# Reshaping a minibinder against a WXG100 family protein

The binder covers a long, mostly helical surface on its target, a WXG100 family type VII secretion target from Actinomycetes. Leucines, valines and aromatic rings line this surface, with arginines among them. The binder is a 66-residue minibinder made of two helices joined by a loop.

Target sequence: MIISGTIALDPAAHAATTAAVRLRLEHLEERRRAAELSVERVLTTWRGDAAELFRTRWEEWNRGALAVIDQLSVAADGLDHARRSLAATDAESEQSTVRLTGRLG

Starting binder: IDIEELFKIAKKNAKLTKKLLSLIDEFIDEDEEIAKVAVKVILDIIKDKFDKDLKKILKELKKLIN

Structure prediction before any mutation:
Amino acid sequence: MIISGTIALDPAAHAATTAAVRLRLEHLEERRRAAELSVERVLTTWRGDAAELFRTRWEEWNRGALAVIDQLSVAADGLDHARRSLAATDAESEQSTVRLTGRLG
Amino acid sequence: IDIEELFKIAKKNAKLTKKLLSLIDEFIDEDEEIAKVAVKVILDIIKDKFDKDLKKILKELKKLIN
């Protein structure tokens, strides 16, 4: 019975969750790009002090969003690396037993 | 993985969303009806789609790591 930190030791569930995170990350980029295209379109014709303030605030947001997306990608990569290391170490008896049982059964 | 740094920059980005949202209250340009509509659509994408999805991802990461 393992209490702390062992929830992340199921490699198959970990891999599925990491893949789902990567898919949602692609959706985040798609949403950022959709907003970006809309901003570019409206700023083609919208002029004035309000437009310039909006552009400035949008650029700040967009830079932050790109940083968040980049760090999420790094986090997903780190999760994949940790999963492979833990699975190779801990799965030799537990995962092999499960897979061997499936093959023999 | 630096999950604290990720949460920190995500929180900062959510504050930038609030700054964007506040612009709709500050500028009411009646001559720019099309721009106003387009800005509301952009803000809905940011608030209701991007930020919402980001929250879900962060919750999943927190459960997975902690």
């Amino acid at each position: 019975m393992i209490i702390s930190g062992t929830i992340a030791l199921d490699p198959a569930a970990h891999a599925a969750t990491t893949a789902a995170v990567r898919l949602r990350l692609e959706h985040l980029e798609e949403r950022r790009r959709a907003a970006e295209l809309s901003v570019e379109r409206v700023l083609t014709t919208w002029r004035g002090d309000a437009a310039e303030l909006f552009r400035t605030r949008w650029e700040e947001w967009n830079r932050g969003a790109l940083a968040v997306i980049d760090q999420l990608s790094v986090a997903a990569d780190g999760l994949d690396h940790a999963r492979r290391s833990l699975a190779a170490t801990d799965a030799e008896s537990e995962q092999s037993t499960v897979r061997l049982t499936g093959r023999l059964g | 993985i630096d999950i604290e740094e990720l949460f920190k920059i995500a929180k900062k980005n959510a504050k930038l969303t609030k700054k964007l949202l506040s612009l709709i209250d500050e500028f009411i340009d009646e001559d720019e009806e099309i721009a106003k509509v387009a800005v509301k659509v952009i803000l809905d994408i940011i608030k209701d789609k991007f930020d919402k999805d980001l929250k879900k991802i962060l919750k999943e990461l927190k459960k997975l790591i902690n």

All structures and binding effects described here are computed predictions, not measurements. Each step mutates the current lead, the best design so far, and is judged against it. Mutations are always in the binder.

## Step 1: I65Y

Q: Ile65, near the end of helix 2, has no lasting contact with the target. Would I65Y disrupt binding?

A: No, it is predicted to enhance binding, and the variant becomes the current lead. Tyr65 rests against target Leu79, probably because the larger ring reaches nonpolar surface that isoleucine cannot.

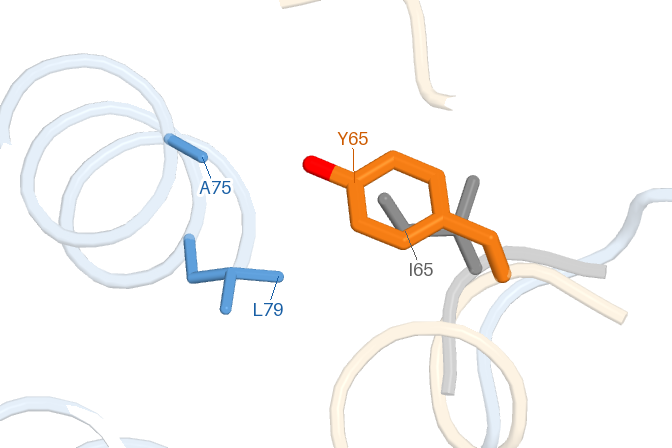
I65Y near target Ala75 and Leu79, with the old side chain gray, the new one orange and target residues blue. Dashes in these pictures mark polar contacts in a single prediction; the text follows the consensus of the predictions, so the two can differ.

## Step 2: D53Q

Q: Asp53 in helix 2 forms a salt bridge with target Arg31. Does D53Q improve binding, or is it a liability?

A: Neither; the prediction is about neutral, and the current lead stays. Gln53 hydrogen-bonds to target Arg24 and touches Leu28, while binder Lys49 no longer sits near the like charge of Arg31. These changes may offset the lost bridge.

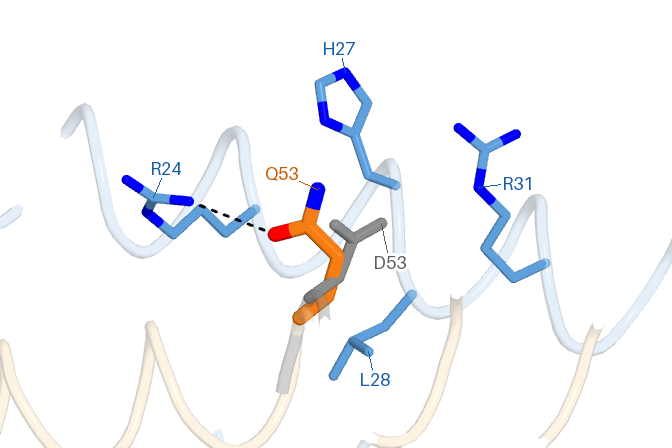
D53Q with target Arg24, His27, Leu28 and Arg31.

## Step 3: T17V and L54W

Q: Thr17 in helix 1 hydrogen-bonds to target Trp61, and Leu54 in helix 2 lies against target Leu28 and Val68. Could you say whether T17V with L54W is a favourable change?

A: No, it is predicted to be very unfavourable and is dropped. No reliable bound arrangement emerges. Valine cannot make the hydrogen bond and tryptophan may be too bulky, but their effects cannot be separated.

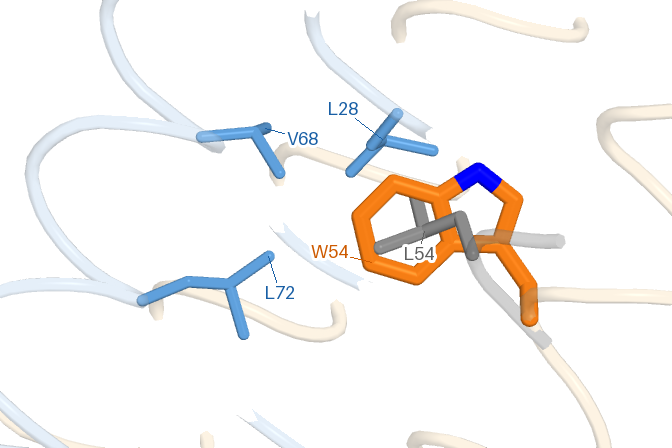
L54W laid onto the earlier design's pose, with target Leu28, Val68 and Leu72.

## Step 4: A10D and L20D

Q: In helix 1, Ala10 grazes target Val68, and Leu20 nestles among target Phe54, Arg57, Trp58 and Trp61. True or false: A10D with L20D would boost affinity.

A: False; predicted affinity falls sharply, and the pair is discarded. The binder cannot be placed with confidence. Burying a carboxylate among aromatic rings is costly, making Asp20 a plausible cause, though Asp10 may contribute.

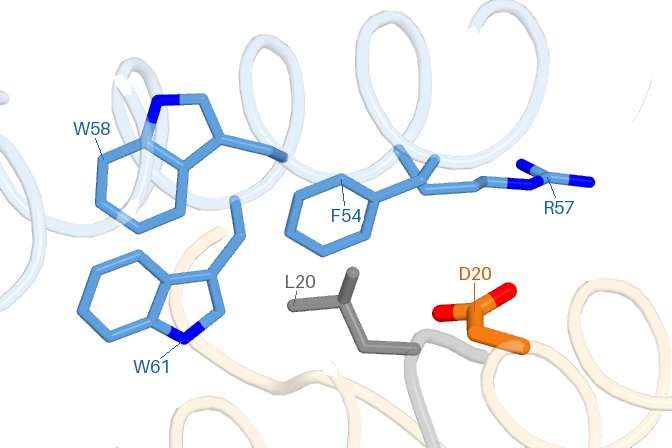
L20D with target Phe54, Arg57, Trp58 and Trp61.

## Step 5: L16F and I42G

Q: Leu16 in helix 1 touches target Glu60 and Trp61, while Ile42 in helix 2 meets target Ser38, Val39 and Phe54. Would L16F with I42G help or hurt the interaction?

A: It is predicted to hurt badly, so neither mutation stays. The modelled complex is too uncertain to read. Glycine removes a side chain and tends to destabilize helices, and phenylalanine might crowd its neighbours.

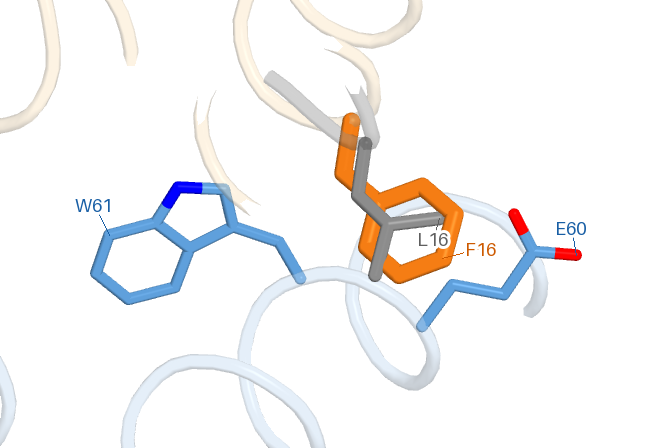
L16F with target Glu60 and Trp61.

## Step 6: E60M

Q: The binder's Glu60, in helix 2, only brushes target Thr17 and Val21. Would the E60M variant hurt the binder's grip?

A: No, it is expected to improve it, and E60M joins the current lead. Met60 settles against target Ala20 and Val21, and binder Asp53 gains a salt bridge with target Arg24. A flexible nonpolar chain probably suits this small hydrophobic patch better than a carboxylate.

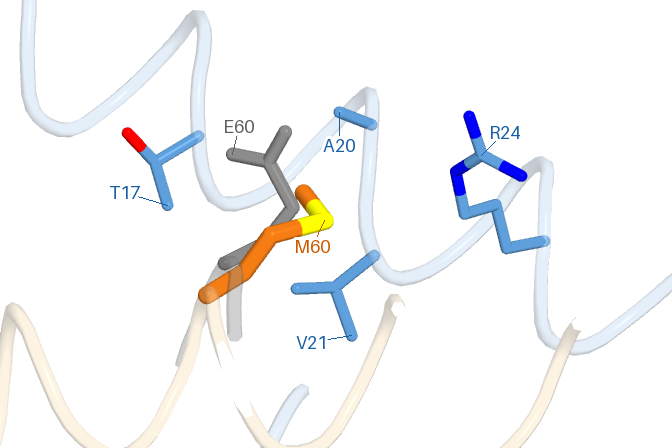
E60M with target Thr17, Ala20, Val21 and Arg24.

## Step 7: E5K and A38I

Q: Glu5 in helix 1 makes no consistent target contact, and Ala38 in helix 2 sits against target Val42. Would E5K with A38I disrupt binding?

A: Yes, predicted binding is severely disrupted, and the pair is rejected. Lys5 reaches target Gln71, Ile38 touches target Val42 and Trp46, and binder Asn13 picks up target Val68. These added contacts do not explain the loss.

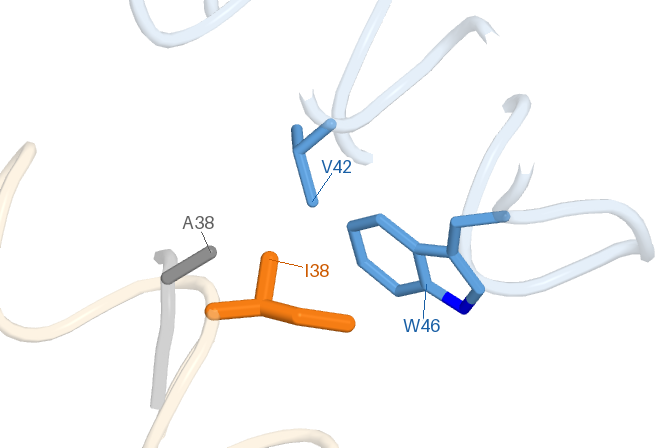
A38I with target Val42 and Trp46.

## Step 8: N13Q and A38I

Q: Asn13 in helix 1 lies over target Gly64 and hydrogen-bonds to the backbone of Ala65, while binder Ala38 touches target Val42. Does N13Q with A38I improve binding, or is it a liability?

A: It's a predicted liability and is not kept. Gln13 hydrogen-bonds to the backbone of target Trp61 and Ala65 and also touches Gly64 and Val68, while Ile38 still meets Val42. Binder Phe27 gains target Phe54, and binder Phe50 loses target Ile69. A38I is suspect because both pairs containing it fare poorly, but neither isolates it.

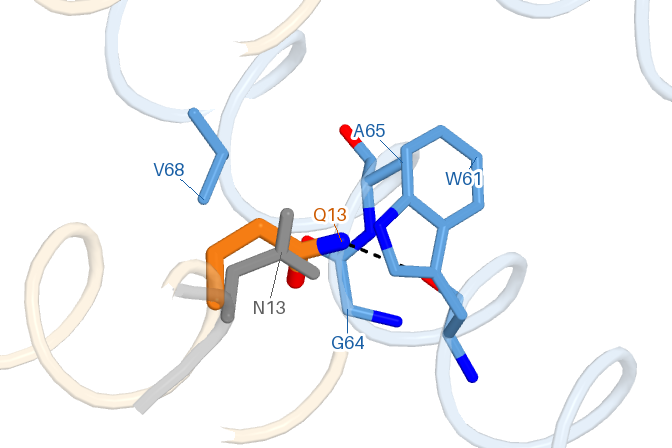
N13Q with target Trp61, Gly64, Ala65 and Val68.

## Step 9: L6A

Q: Leu6, early in helix 1, leans on target Gln71 and Leu72. Is L6A a favourable change for binding?

A: No, it is computed to be unfavourable, so leucine stays. Ala6 keeps Leu72 but loses Gln71. Although binder Asn13 and Ile57 gain target Val68 and Leu25 respectively, the short side chain probably leaves this end less well packed.

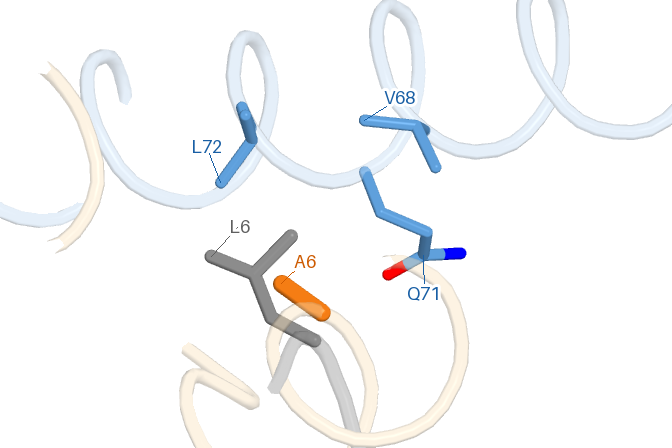
L6A with target Val68, Gln71 and Leu72.

## Step 10: L20Y

Q: Binder Leu20 occupies the hollow formed by target Phe54, Arg57, Trp58 and Trp61. True or false: L20Y would boost affinity.

A: False; predicted affinity goes down, and the current lead stands. Tyr20 retains only Arg57. Binder Leu21 and Ile24 gain contacts, but Asn13 and Lys19 lose hydrogen bonds and Leu23 leaves target Leu53. The larger ring seems to shift helix 1.

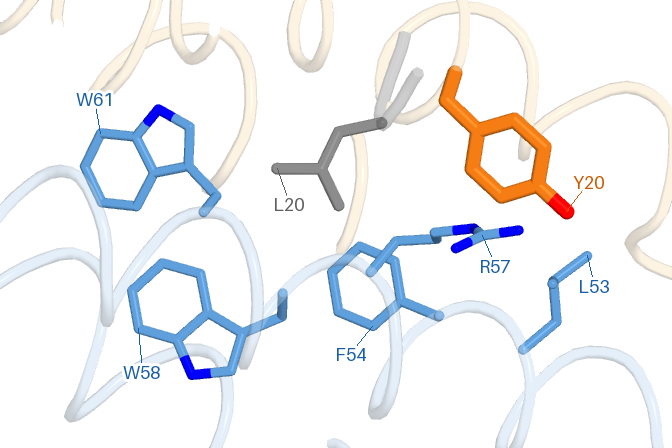
L20Y with target Leu53, Phe54, Arg57, Trp58 and Trp61.

## Step 11: N13Q and K63P

Q: Binder Asn13 contacts target Gly64 and the Ala65 backbone, and Lys63, late in helix 2, skims target Ser4 and Gly5. Would N13Q with K63P help or hurt?

A: The pair is predicted to help, and both mutations enter the current lead. Gln13 again hydrogen-bonds to the backbone of target Trp61 and Ala65 and lies against Gly64 and Val68. Pro63 just grazes target Ile7. Glutamine's longer reach is a plausible reason, and a helix-breaking proline may be tolerable so near the terminus, but neither can take sole credit.

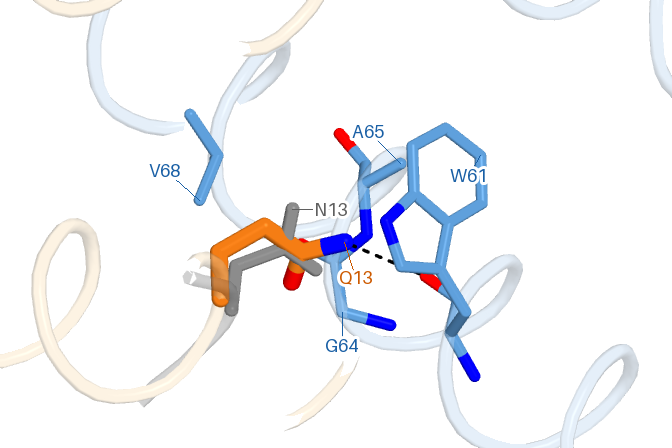
N13Q with target Trp61, Gly64, Ala65 and Val68.

## Step 12: M60E

Q: Binder Met60 covers target Ala20 and Val21. Would the M60E variant, which restores the original residue, hurt the binder's grip?

A: Yes, it is expected to weaken binding, so methionine remains. The restored glutamate forms a salt bridge with target Arg24 but gives up the nonpolar packing. As in step 6, covering that patch appears to be worth more than having a charge here.

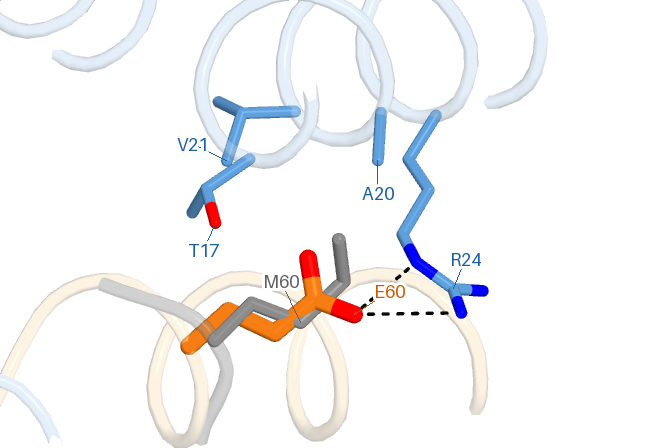
M60E with target Thr17, Ala20, Val21 and Arg24.

## Step 13: F50L

Q: Phe50 in helix 2 touches target Leu28, Arg31, Arg32, Trp61, Ala65 and Ile69. Would F50L disrupt binding?

A: Yes, modelled binding is heavily disrupted, and the mutation is dropped. No trustworthy complex is found. Leucine is also hydrophobic, but it probably lacks the size and flat shape needed to span both sides of this groove.

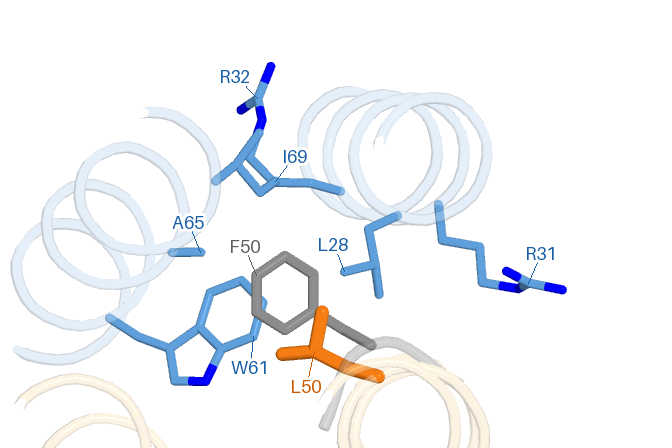
F50L with target Leu28, Arg31, Arg32, Trp61, Ala65 and Ile69.

## Step 14: E30N

Q: Glu30, in the loop between the binder's helices, has no stable contact with the target. Does E30N improve binding, or is it a liability?

A: It's a large liability in the prediction, so glutamate stays. Asn30 makes only glancing contact with target Ala50, which does not account for the result. A change in loop shape or charge balance is possible.

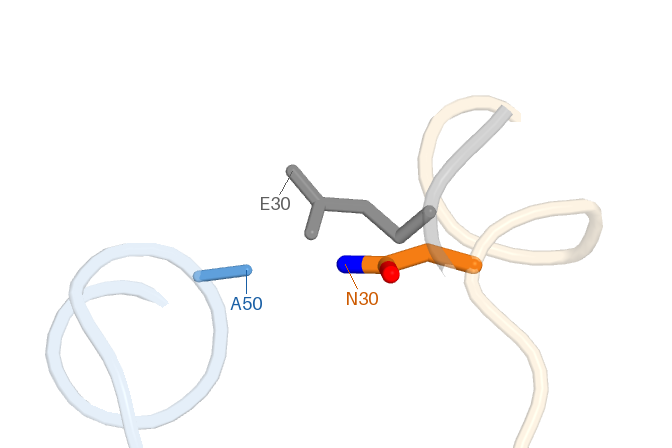
E30N with target Ala50.

## Step 15: L20Y

Q: Binder Leu20 still sits among target Phe54, Arg57, Trp58 and Trp61. Could you say whether L20Y is favourable now that the current lead carries Gln13 and Pro63?

A: No, it is predicted to be strongly unfavourable and is set aside. Tyr20 touches Arg57, Trp58 and Trp61 and hydrogen-bonds to the Arg57 backbone, but misses Phe54. Binder Leu23 also loses target Leu53 and Phe54, suggesting that tyrosine fits only at the expense of nearby packing.

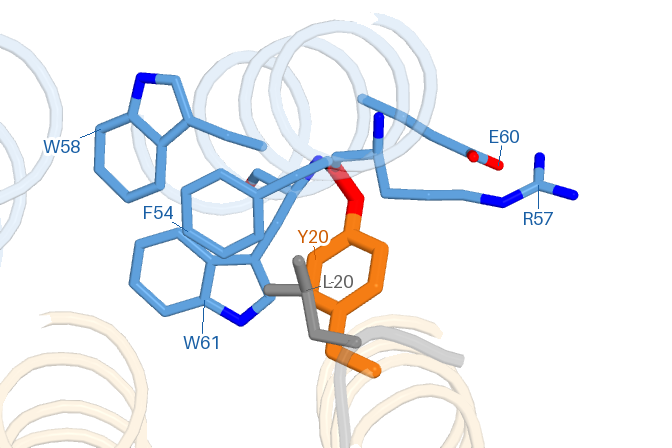
L20Y with target Phe54, Arg57, Trp58, Glu60 and Trp61.

## Step 16: Y65V

Q: In the current lead, Tyr65 rests on target Leu79 and hydrogen-bonds to the backbone of Ala75. True or false: Y65V would boost affinity.

A: False; computed affinity goes down, and tyrosine is retained. Val65 holds no lasting contact with the target. Like the original isoleucine, it is probably too short to bridge the gap.

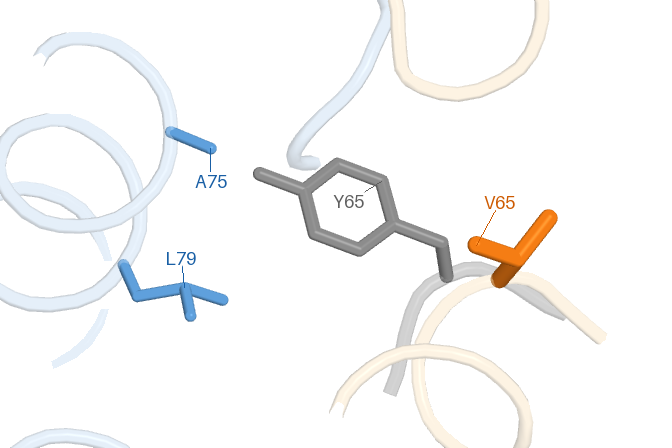
Y65V with target Ala75 and Leu79.

## Step 17: K19W and I42A

Q: Lys19 in helix 1 forms a salt bridge with target Glu60 while lying against the like-charged Arg57. Binder Ile42 meets target Ser38, Val39 and Phe54. Would K19W with I42A help or hurt?

A: Neither, really; predicted binding is about level, and the current lead is unchanged. Trp19 lies against target Arg57 and Glu60, with its backbone hydrogen-bonded to Arg57. Ala42 only brushes target Ala35, Ser38 and Val39, while binder Ile46 gains target Ala35. A gain at one site may mask a loss at the other, or both may matter little.

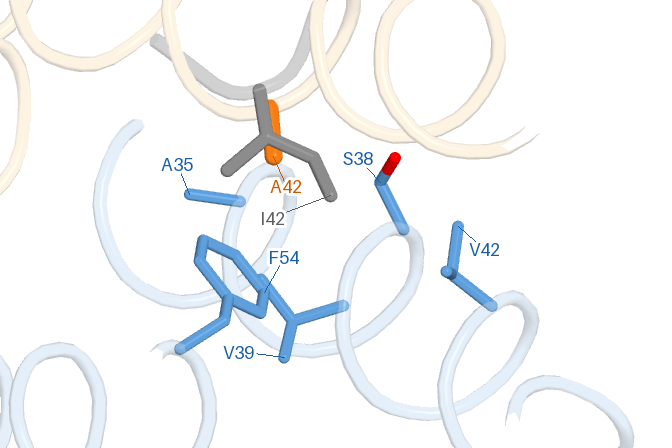
I42A with target Ala35, Ser38, Val39, Val42 and Phe54.

## Step 18: L20Y and V39I

Q: Binder Leu20 contacts target Phe54, Arg57, Trp58 and Trp61, and the binder's Val39, in helix 2, touches target Trp46 and Phe54. Would the variant with L20Y and V39I hurt the binder's grip?

A: Yes, it is expected to weaken binding greatly and is not kept. Ile39 has the same partners as valine, but Tyr20 loses Trp61. Binder Leu23 again leaves target Leu53 and Phe54, although binder Ile24 gains Phe54. Tyrosine's poor showing alone makes it the likelier cause, and the effect of V39I remains unknown.

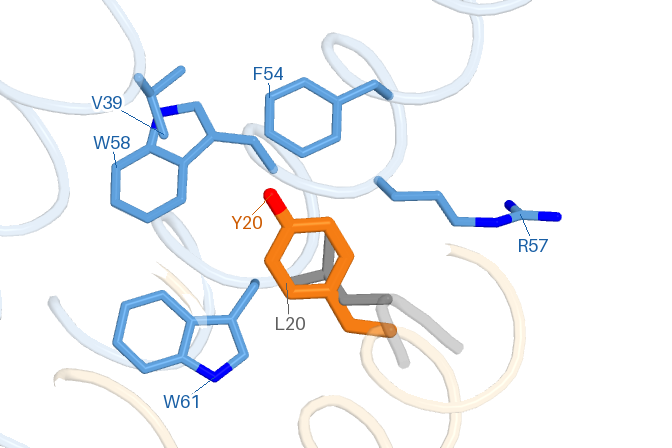
L20Y with target Val39, Phe54, Arg57, Trp58 and Trp61.

## Step 19: D2P and F27Y

Q: Asp2, in the binder's opening loop, makes no persistent target contact, and Phe27, at the end of helix 1, touches target Ala50. Would D2P with F27Y disrupt binding?

A: No, the pair is predicted to enhance binding and is carried forward. Tyr27 now lies against target Leu53, while Pro2 has no lasting contact. Binder Ile28, Met60 and Leu64 gain target Trp46, Arg24 and His14 respectively, as binder Ile1 and Leu54 lose target Ala75 and Leu28. The binder may be settling differently along its length, and either mutation could be responsible.

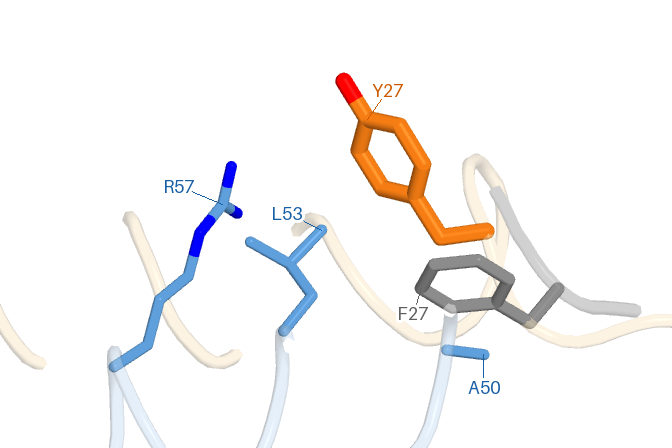
F27Y with target Ala50, Leu53 and Arg57.

## The best design

The design from step 19 is the best overall, carrying D2P, N13Q, F27Y, E60M, K63P and I65Y. It is predicted to bind far better than the starting design, and its interface is modelled with confidence.

Final binder: IPIEELFKIAKKQAKLTKKLLSLIDEYIDEDEEIAKVAVKVILDIIKDKFDKDLKKILKMLKPLYN

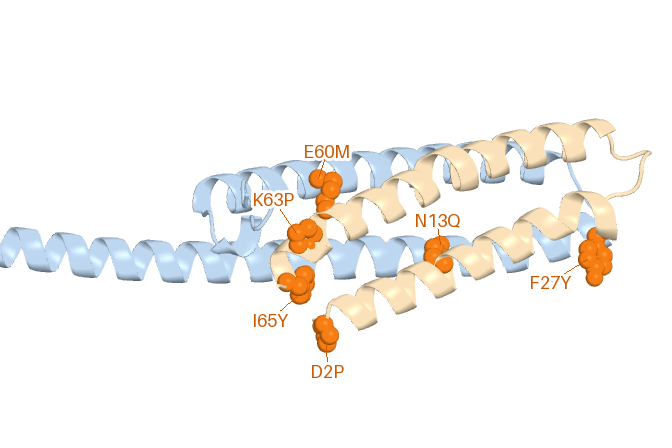
The whole final complex, with the target pale blue, the binder pale orange and side chains that differ from the start as orange spheres.

## What this target wants from a binder

The predictions favour a closely fitted hydrophobic core around target Phe54, Trp58 and Trp61 and the neighbouring Leu28. Binder positions 20 and 50 show that shape matters: leucine beats tyrosine at 20, while phenylalanine beats leucine at 50. Toward the binder's termini, they favour side chains long enough to cover nonpolar surface, with Leu6 on target Gln71 and Leu72, Met60 on target Ala20 and Val21, and Tyr65 on target Leu79.

Binder Gln13, which hydrogen-bonds to the target backbone, and Tyr27, against target Leu53, belong to favoured designs, though each arrives with a partner mutation. Paired changes likewise give tentative support to keeping the binder's hydrogen-bonding Thr17, its Leu54 and its small Ala38.

The predictions argue against putting charges into the nonpolar face, shortening binder residues 6, 50 or 65, and assuming that a loop residue such as Glu30 is free to change. An extra contact or salt bridge does not by itself improve predicted binding, especially when it costs hydrophobic packing.